# Mutating a nanobody against a FeoA-like protein

Target, ferrous iron transporter FeoA-like domain-containing protein from Eubacteriales: MNLLNGVIGNEYIVLNINVDENIGRRLQALGLTNGTRVKILNNKKSGSIIFKVRGTRLAIGKKIAEGILVSEEE

Starting nanobody, numbered sequentially along its chain: QVQLVESGGSLVQPGGSLRLSCAASGRTSSIAFMGWFRQAPGKEREFVAAIVWSDGSTNYADSAKGRFTLSRDNTKNTVYLQMNSLKPDDTAVYYCAAILASREIFALEDADYWGQGTQVTVSS

The predicted pose of the binder on its target:
């Protein structure tokens, strides 16, 4: 599944980040890497996806969120 | 290009209520996000609440849920933070922040514009 389909309040583990190279570098610099735990804070279809990672709240667009593959962590 | 002016900070008793306002001026049509952060003496600035400008959806820090309500007035480019059931731990300078729509990726803690802050003090 991808981050765009994440449920508010749920936590996920990043499996893979399939986005443009420049955007991928930006995400990694902000702490979003494979294996990172994220918590969904906002996921309205008409707006940005907001999630918490390593104590930081990131907002990203829908296209970027579709490229971030995640799994529910046990 | 965007100026943010906070108001409404005051001294209140525990259990009291307070409403903060943040008025945005300048090139406000590009705002994607507005929100509130706070910083207590000796602590890092922390997220309180934010509203997504395009659809009005809100997000709250755990410390604010159930006690604070964020709203906006699009005709005035103003956001309001209604704070109820205030505790001494809520004592801080409250900062308004705004993020422009031109950013594809942004951290809420790294907002493009910040107000000068308004002091909220909760003490007996």

All structures and binding outcomes here are computed predictions, not laboratory measurements.

## F to L at position 106, L to S at position 108

In the binder's CDR3 loop, F106 rests on target A59 and L108 on target R57, each also forming a backbone-to-backbone hydrogen bond with its partner. What happens when both shrink?

Result: The pair is predicted to impair binding, so the starting design remains the current lead. The candidate has no reliable docking position. Lost nonpolar surface may be responsible, but neither mutation is isolated.

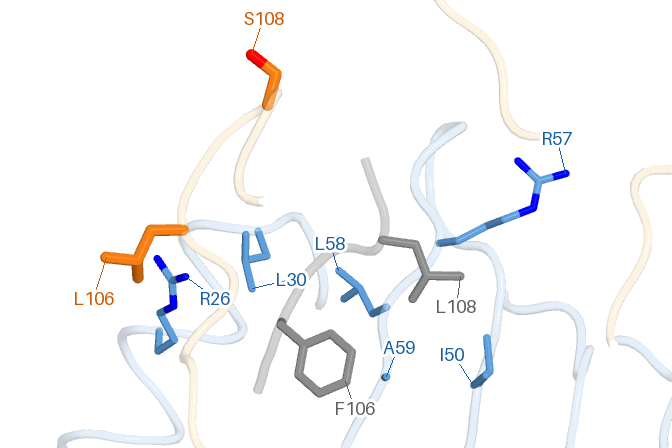
F to L at position 106 and L to S at position 108, overlaid on the earlier pose near target R57 and A59, with old side chains gray, new ones orange and target residues blue. The close-ups each come from a single predicted structure, whose polar contacts are dashed; the text follows the consensus of the predictions, so the two can differ.

## N to Y at position 59

Binder N59, in CDR2, only grazes target L41, N42 and I50. How does an aromatic ring fare here?

Result: Predicted binding is about the same, and the current lead stays. Y59 packs against target N42 and I50, but binder S57 loses its hydrogen bond to N42, perhaps cancelling the gain.

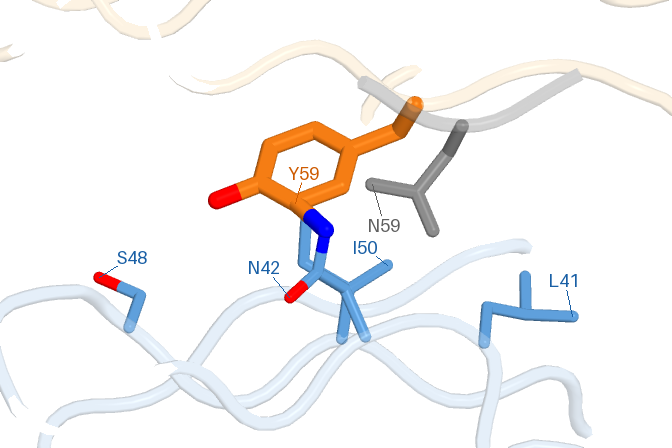
N to Y at position 59, with target L41, N42 and I50.

## N to W at position 59, L to W at position 108

Binder N59 skims target L41, N42 and I50, while L108 lies against target R57. What does tryptophan at both sites do?

Result: The modelled interaction gets weaker, and the candidate is dropped. No dependable pose emerges; either large ring, or both, might crowd the interface.

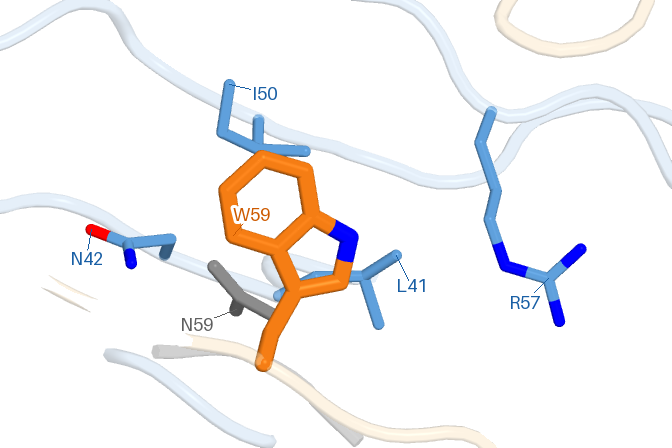
N to W at position 59, with target L41, N42, I50 and R57.

## F to I at position 106

Binder F106 meets target A59 through both ring and backbone. What if a branched side chain replaces the ring?

Result: Predicted binding hardly moves, leaving the current lead in place. I106 keeps the backbone bond but loses the packing, while binder F33 now touches A59 and may compensate.

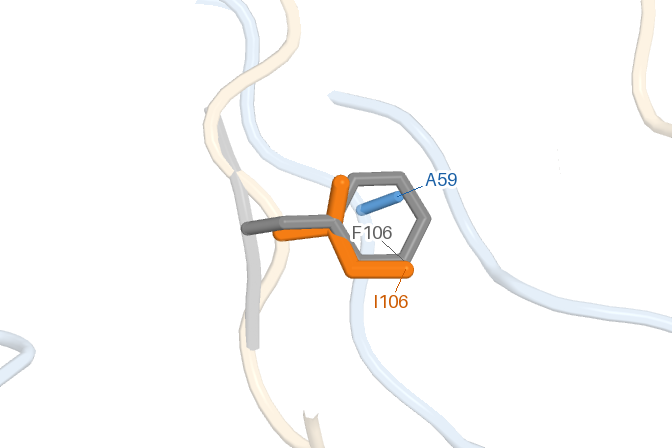
F to I at position 106, with target A59.

## T to K at position 58

Binder T58, in CDR2, brushes target N42. What does a long, positive side chain change?

Result: The modelled interaction is essentially unchanged, and the mutation is not kept. K58 finds no lasting partner, suggesting that this side chain contributes little.

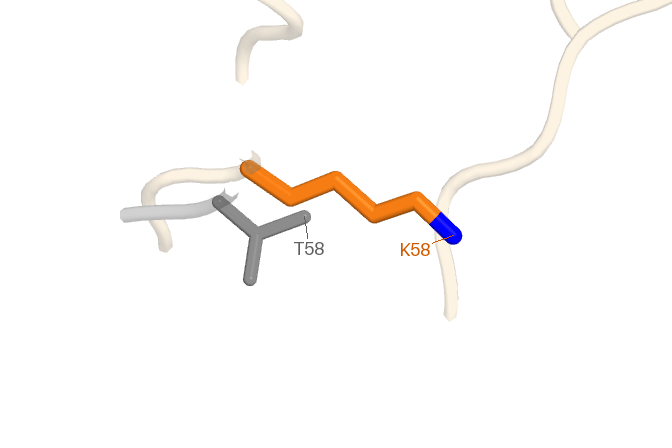
T to K at position 58, with no target residue near enough to draw.

## E to F at position 104, L to E at position 108

In CDR3, E104 lightly touches target I23, A59, I60, G61 and I64, and L108 packs against target R57. What follows when one loses a charge and the other gains one?

Result: Together they are predicted to impair binding and are discarded. The pose is uncertain, so contacts cannot show which is responsible. An acid placed near an arginine evidently does not guarantee a gain.

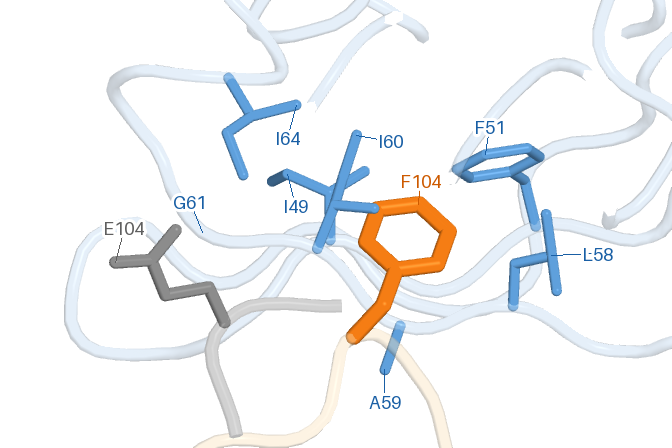
E to F at position 104, overlaid on the earlier pose near target A59, I60, G61 and I64.

## A to V at position 107

Binder A107, in CDR3, scarcely reaches target T56, R57 and L58. What difference does a slightly larger side chain make?

Result: This mutation is predicted to improve binding, and the candidate becomes the current lead. V107 packs against target L30 and L58, probably filling nonpolar space that alanine leaves open.

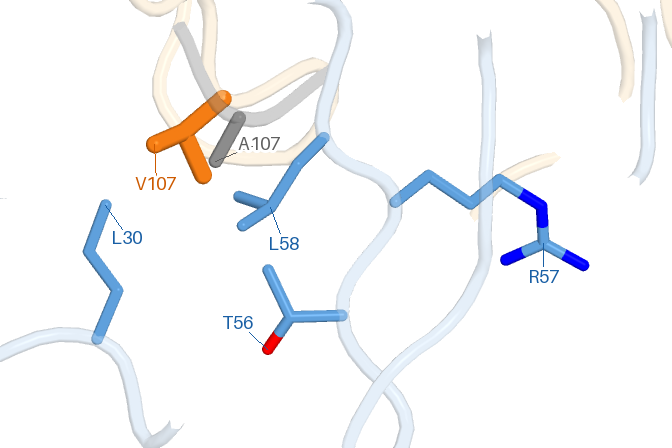
A to V at position 107, with target L30, T56, R57 and L58.

## F to L at position 33, E to D at position 104

Binder F33, in CDR1, rests on target A59, while E104 skims target I23 and the area around I60. What comes of trimming both?

Result: Predicted binding holds level, and neither mutation is retained. L33 has no persistent contact, but D104 packs against target I23 and the backbone of binder T58 bonds to target N42. These changes may offset each other.

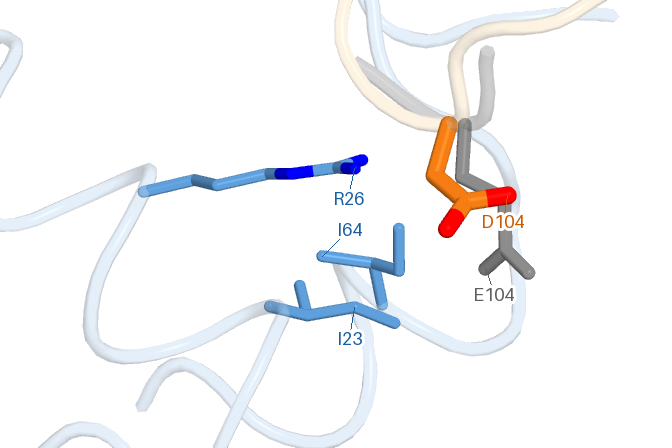
E to D at position 104, with target I23, R26 and I64.

## L to M at position 108

Binder L108 packs against target R57 and pairs with its backbone. How does a more flexible nonpolar side chain compare?

Result: The modelled interaction stays similar, as the current lead remains in place. M108 preserves both interactions and reaches target I50, while binder D55 and T58 gain contacts. Methionine seems a fair substitute; the added contacts bring no clear benefit.

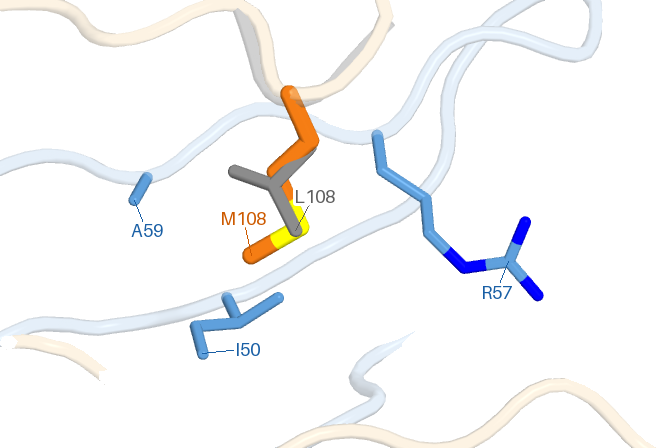
L to M at position 108, with target I50, R57 and A59.

## F to E at position 106

Binder F106 covers target A59 and hydrogen-bonds to its backbone. What happens with an acid here?

Result: Glutamate is predicted to impair binding and is not kept. The candidate cannot be placed with confidence. Since isoleucine is tolerated, the likely problem is a charge against a nonpolar surface.

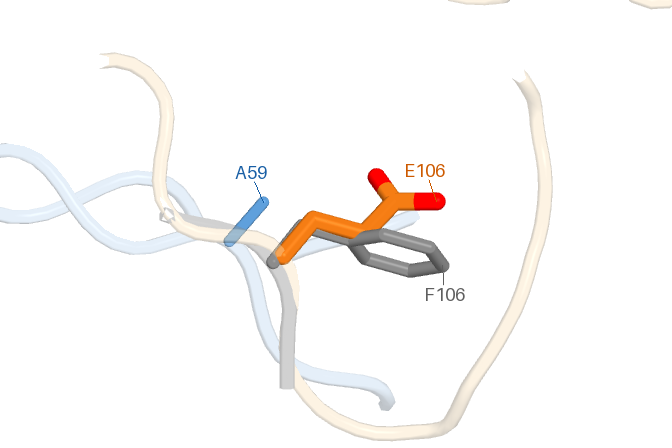
F to E at position 106, with target A59.

## V to D at position 52, E to D at position 109

V52, in CDR2, grazes target I50. E109, in CDR3, packs against target T56 and R57, forming a salt bridge with R57 and a hydrogen bond to its backbone. What does aspartate at both sites do?

Result: The modelled interaction gets much stronger, making this the current lead. D52 hydrogen-bonds to the side chain and backbone of target S48, and D109 retains the R57 interactions. Binder D55 gains bonds to target S46 and G47, and the backbone of binder R103 bonds to target R26. This polar network plausibly explains the gain, though the mutations' shares are unknown.

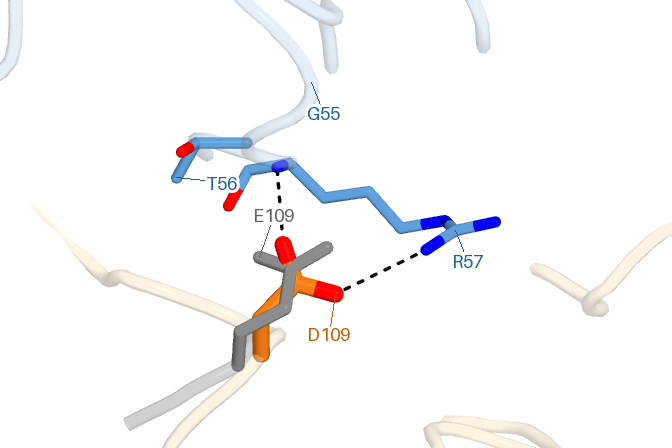
E to D at position 109, with target G55, T56 and R57.

## S to Y at position 57

Binder S57, in CDR2, sits against target K44. What effect does a large ring have?

Result: It is predicted to impair binding severely, so serine stays. Y57 packs against target N42 instead. Binder D52 and D55 lose their bonds to the backbone of target S48 and G47, and binder R103 loses its bond to target R26, leaving like charges close together. The ring probably displaces the binder.

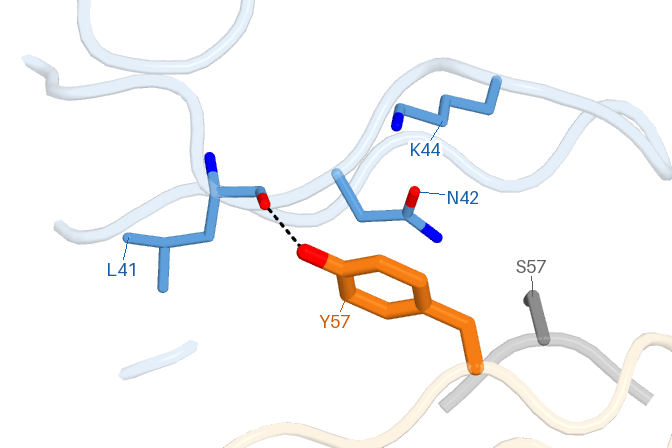
S to Y at position 57, with target L41, N42 and K44.

## E to R at position 104, F to Y at position 106

Binder E104 now packs against target I23, and F106 against target A59. What follows from reversing one's charge and adding a hydroxyl to the other?

Result: The pair is predicted to improve binding and joins the current lead. Both residues keep their partners, and binder F33 gains packing against target S48. The contacts do not clearly explain the gain or assign it to either mutation.

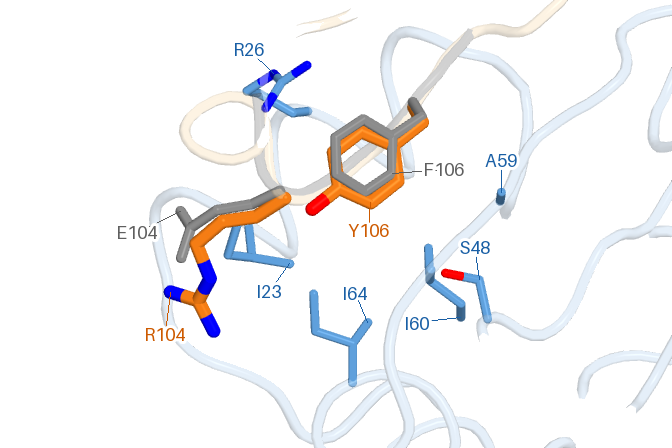
E to R at position 104 and F to Y at position 106, with target residues including I23, S48 and A59.

## R to Y at position 104

Binder R104 lies against I23 on a target helix. How does tyrosine compare?

Result: The modelled interaction gets far weaker, and arginine is retained. Y104 touches target I23 and I64, but binder F33 and D52 lose contacts with target S48, and R103 loses its bond to target R26. The rigid ring may shift the pose, costing more than it adds.

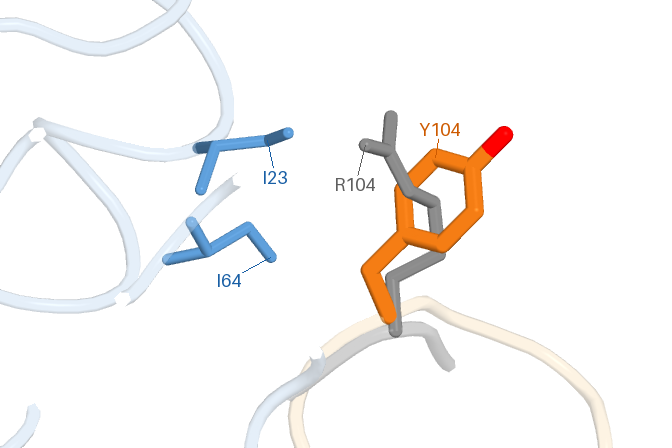
R to Y at position 104, with target I23 and I64.

## D to L at position 109

Binder D109 holds target R57 through a salt bridge, packing and a bond to its backbone. What if a similarly sized nonpolar residue takes over?

Result: Leucine is predicted to impair binding sharply, so the current lead stands. L109 makes no stable contact, and binder L108 slips off target A59. With glutamate and aspartate both forming the salt bridge, the negative charge appears central.

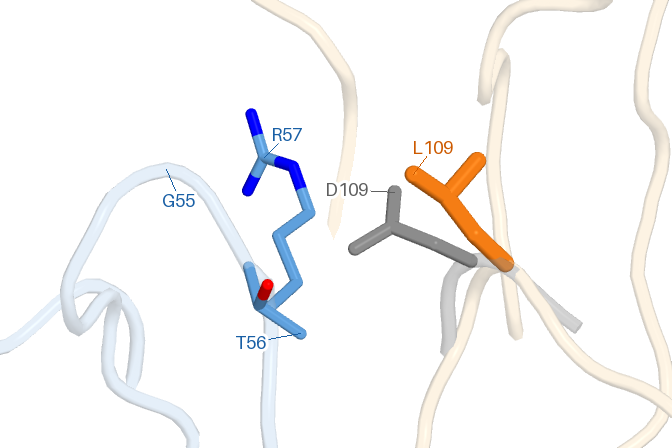
D to L at position 109, with target G55, T56 and R57.

## I to T at position 105

Binder I105, in CDR3, nestles among target I23, R26, L27 and I60. What does a smaller, polar side chain do?

Result: The modelled interaction weakens greatly, and the candidate is set aside. T105 hydrogen-bonds to target R26 and still touches L27 and I60, but no longer packs against I23 or R26. Binder R103 loses its bond to R26, and F33 leaves target S48. A hydrogen bond seemingly cannot replace the hydrophobic fit.

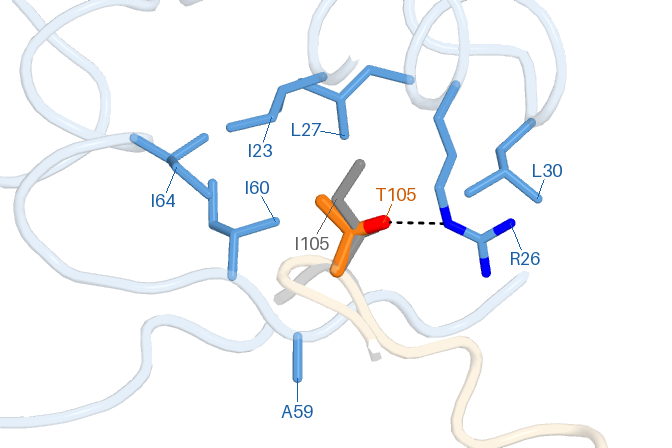
I to T at position 105, with target I23, R26, L27 and I60.

## N to V at position 59

Binder N59 now packs against target I50 and hydrogen-bonds to target R57. How does a compact nonpolar residue fare?

Result: Valine is predicted to improve binding and enters the current lead. V59 packs against target L41 and I50, although the hydrogen bond is gone and binder L108 leaves I50. Valine probably fits this hydrophobic patch better than asparagine or bulky tyrosine.

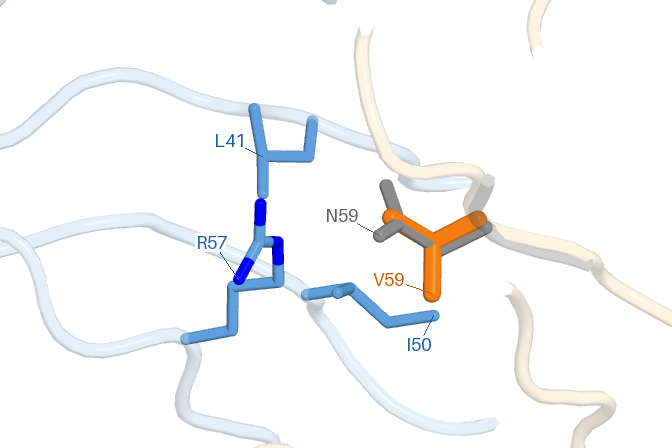
N to V at position 59, with target L41, I50 and R57.

## D to Y at position 52

Binder D52 hydrogen-bonds to the side chain and backbone of target S48. What happens with tyrosine instead?

Result: The modelled interaction gets weaker, so aspartate stays. Y52 packs against target G47 and S48 without those bonds. Binder D55 gains a backbone bond to target K44 but lets go of S46, and F33 leaves S48. This target loop seems to favor a short hydrogen-bond acceptor.

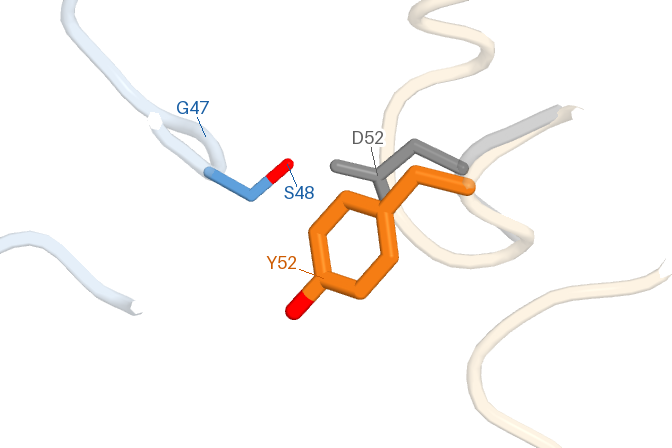
D to Y at position 52, with target G47 and S48.

## The final design

The best design carries D52, V59, R104, Y106, V107 and D109. It has a confidently modelled interface and is predicted to bind far more strongly than the start.

Final sequence: QVQLVESGGSLVQPGGSLRLSCAASGRTSSIAFMGWFRQAPGKEREFVAAIDWSDGSTVYADSAKGRFTLSRDNTKNTVYLQMNSLKPDDTAVYYCAAILASRRIYVLDDADYWGQGTQVTVSS

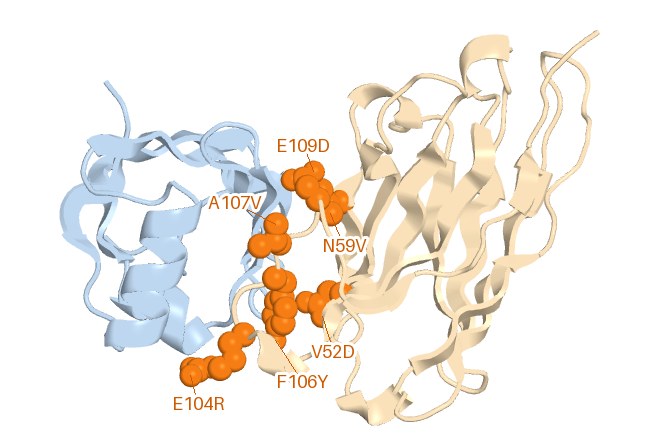
The final complex, with the target pale blue, the binder pale orange and side chains that differ from the start as orange spheres.

## What this target wants from a binder

In CDR3, the predictions favor hydrophobic side chains: isoleucine at 105 among target I23, L27 and I60, valine at 107 against target L30 and L58, and leucine or methionine at 108. Position 106 suits an aromatic residue or isoleucine, and the backbone at 106 and 108 pairs with the target strand at A59 and R57. An acid at 109 anchors target R57. Arginine at 104 with tyrosine at 106 is favored as a pair.

In CDR2, the predictions favor aspartates at 52 and 55 bonding to the target's S46 to S48 loop, a small residue at 57, and valine at 59 against target L41 and I50.

They argue against tyrosine at binder positions 52, 57 and 104, polar threonine at 105, an acid at 106 and removal of the charge at 109. New local contacts offer little when they disturb the hydrogen bonds elsewhere.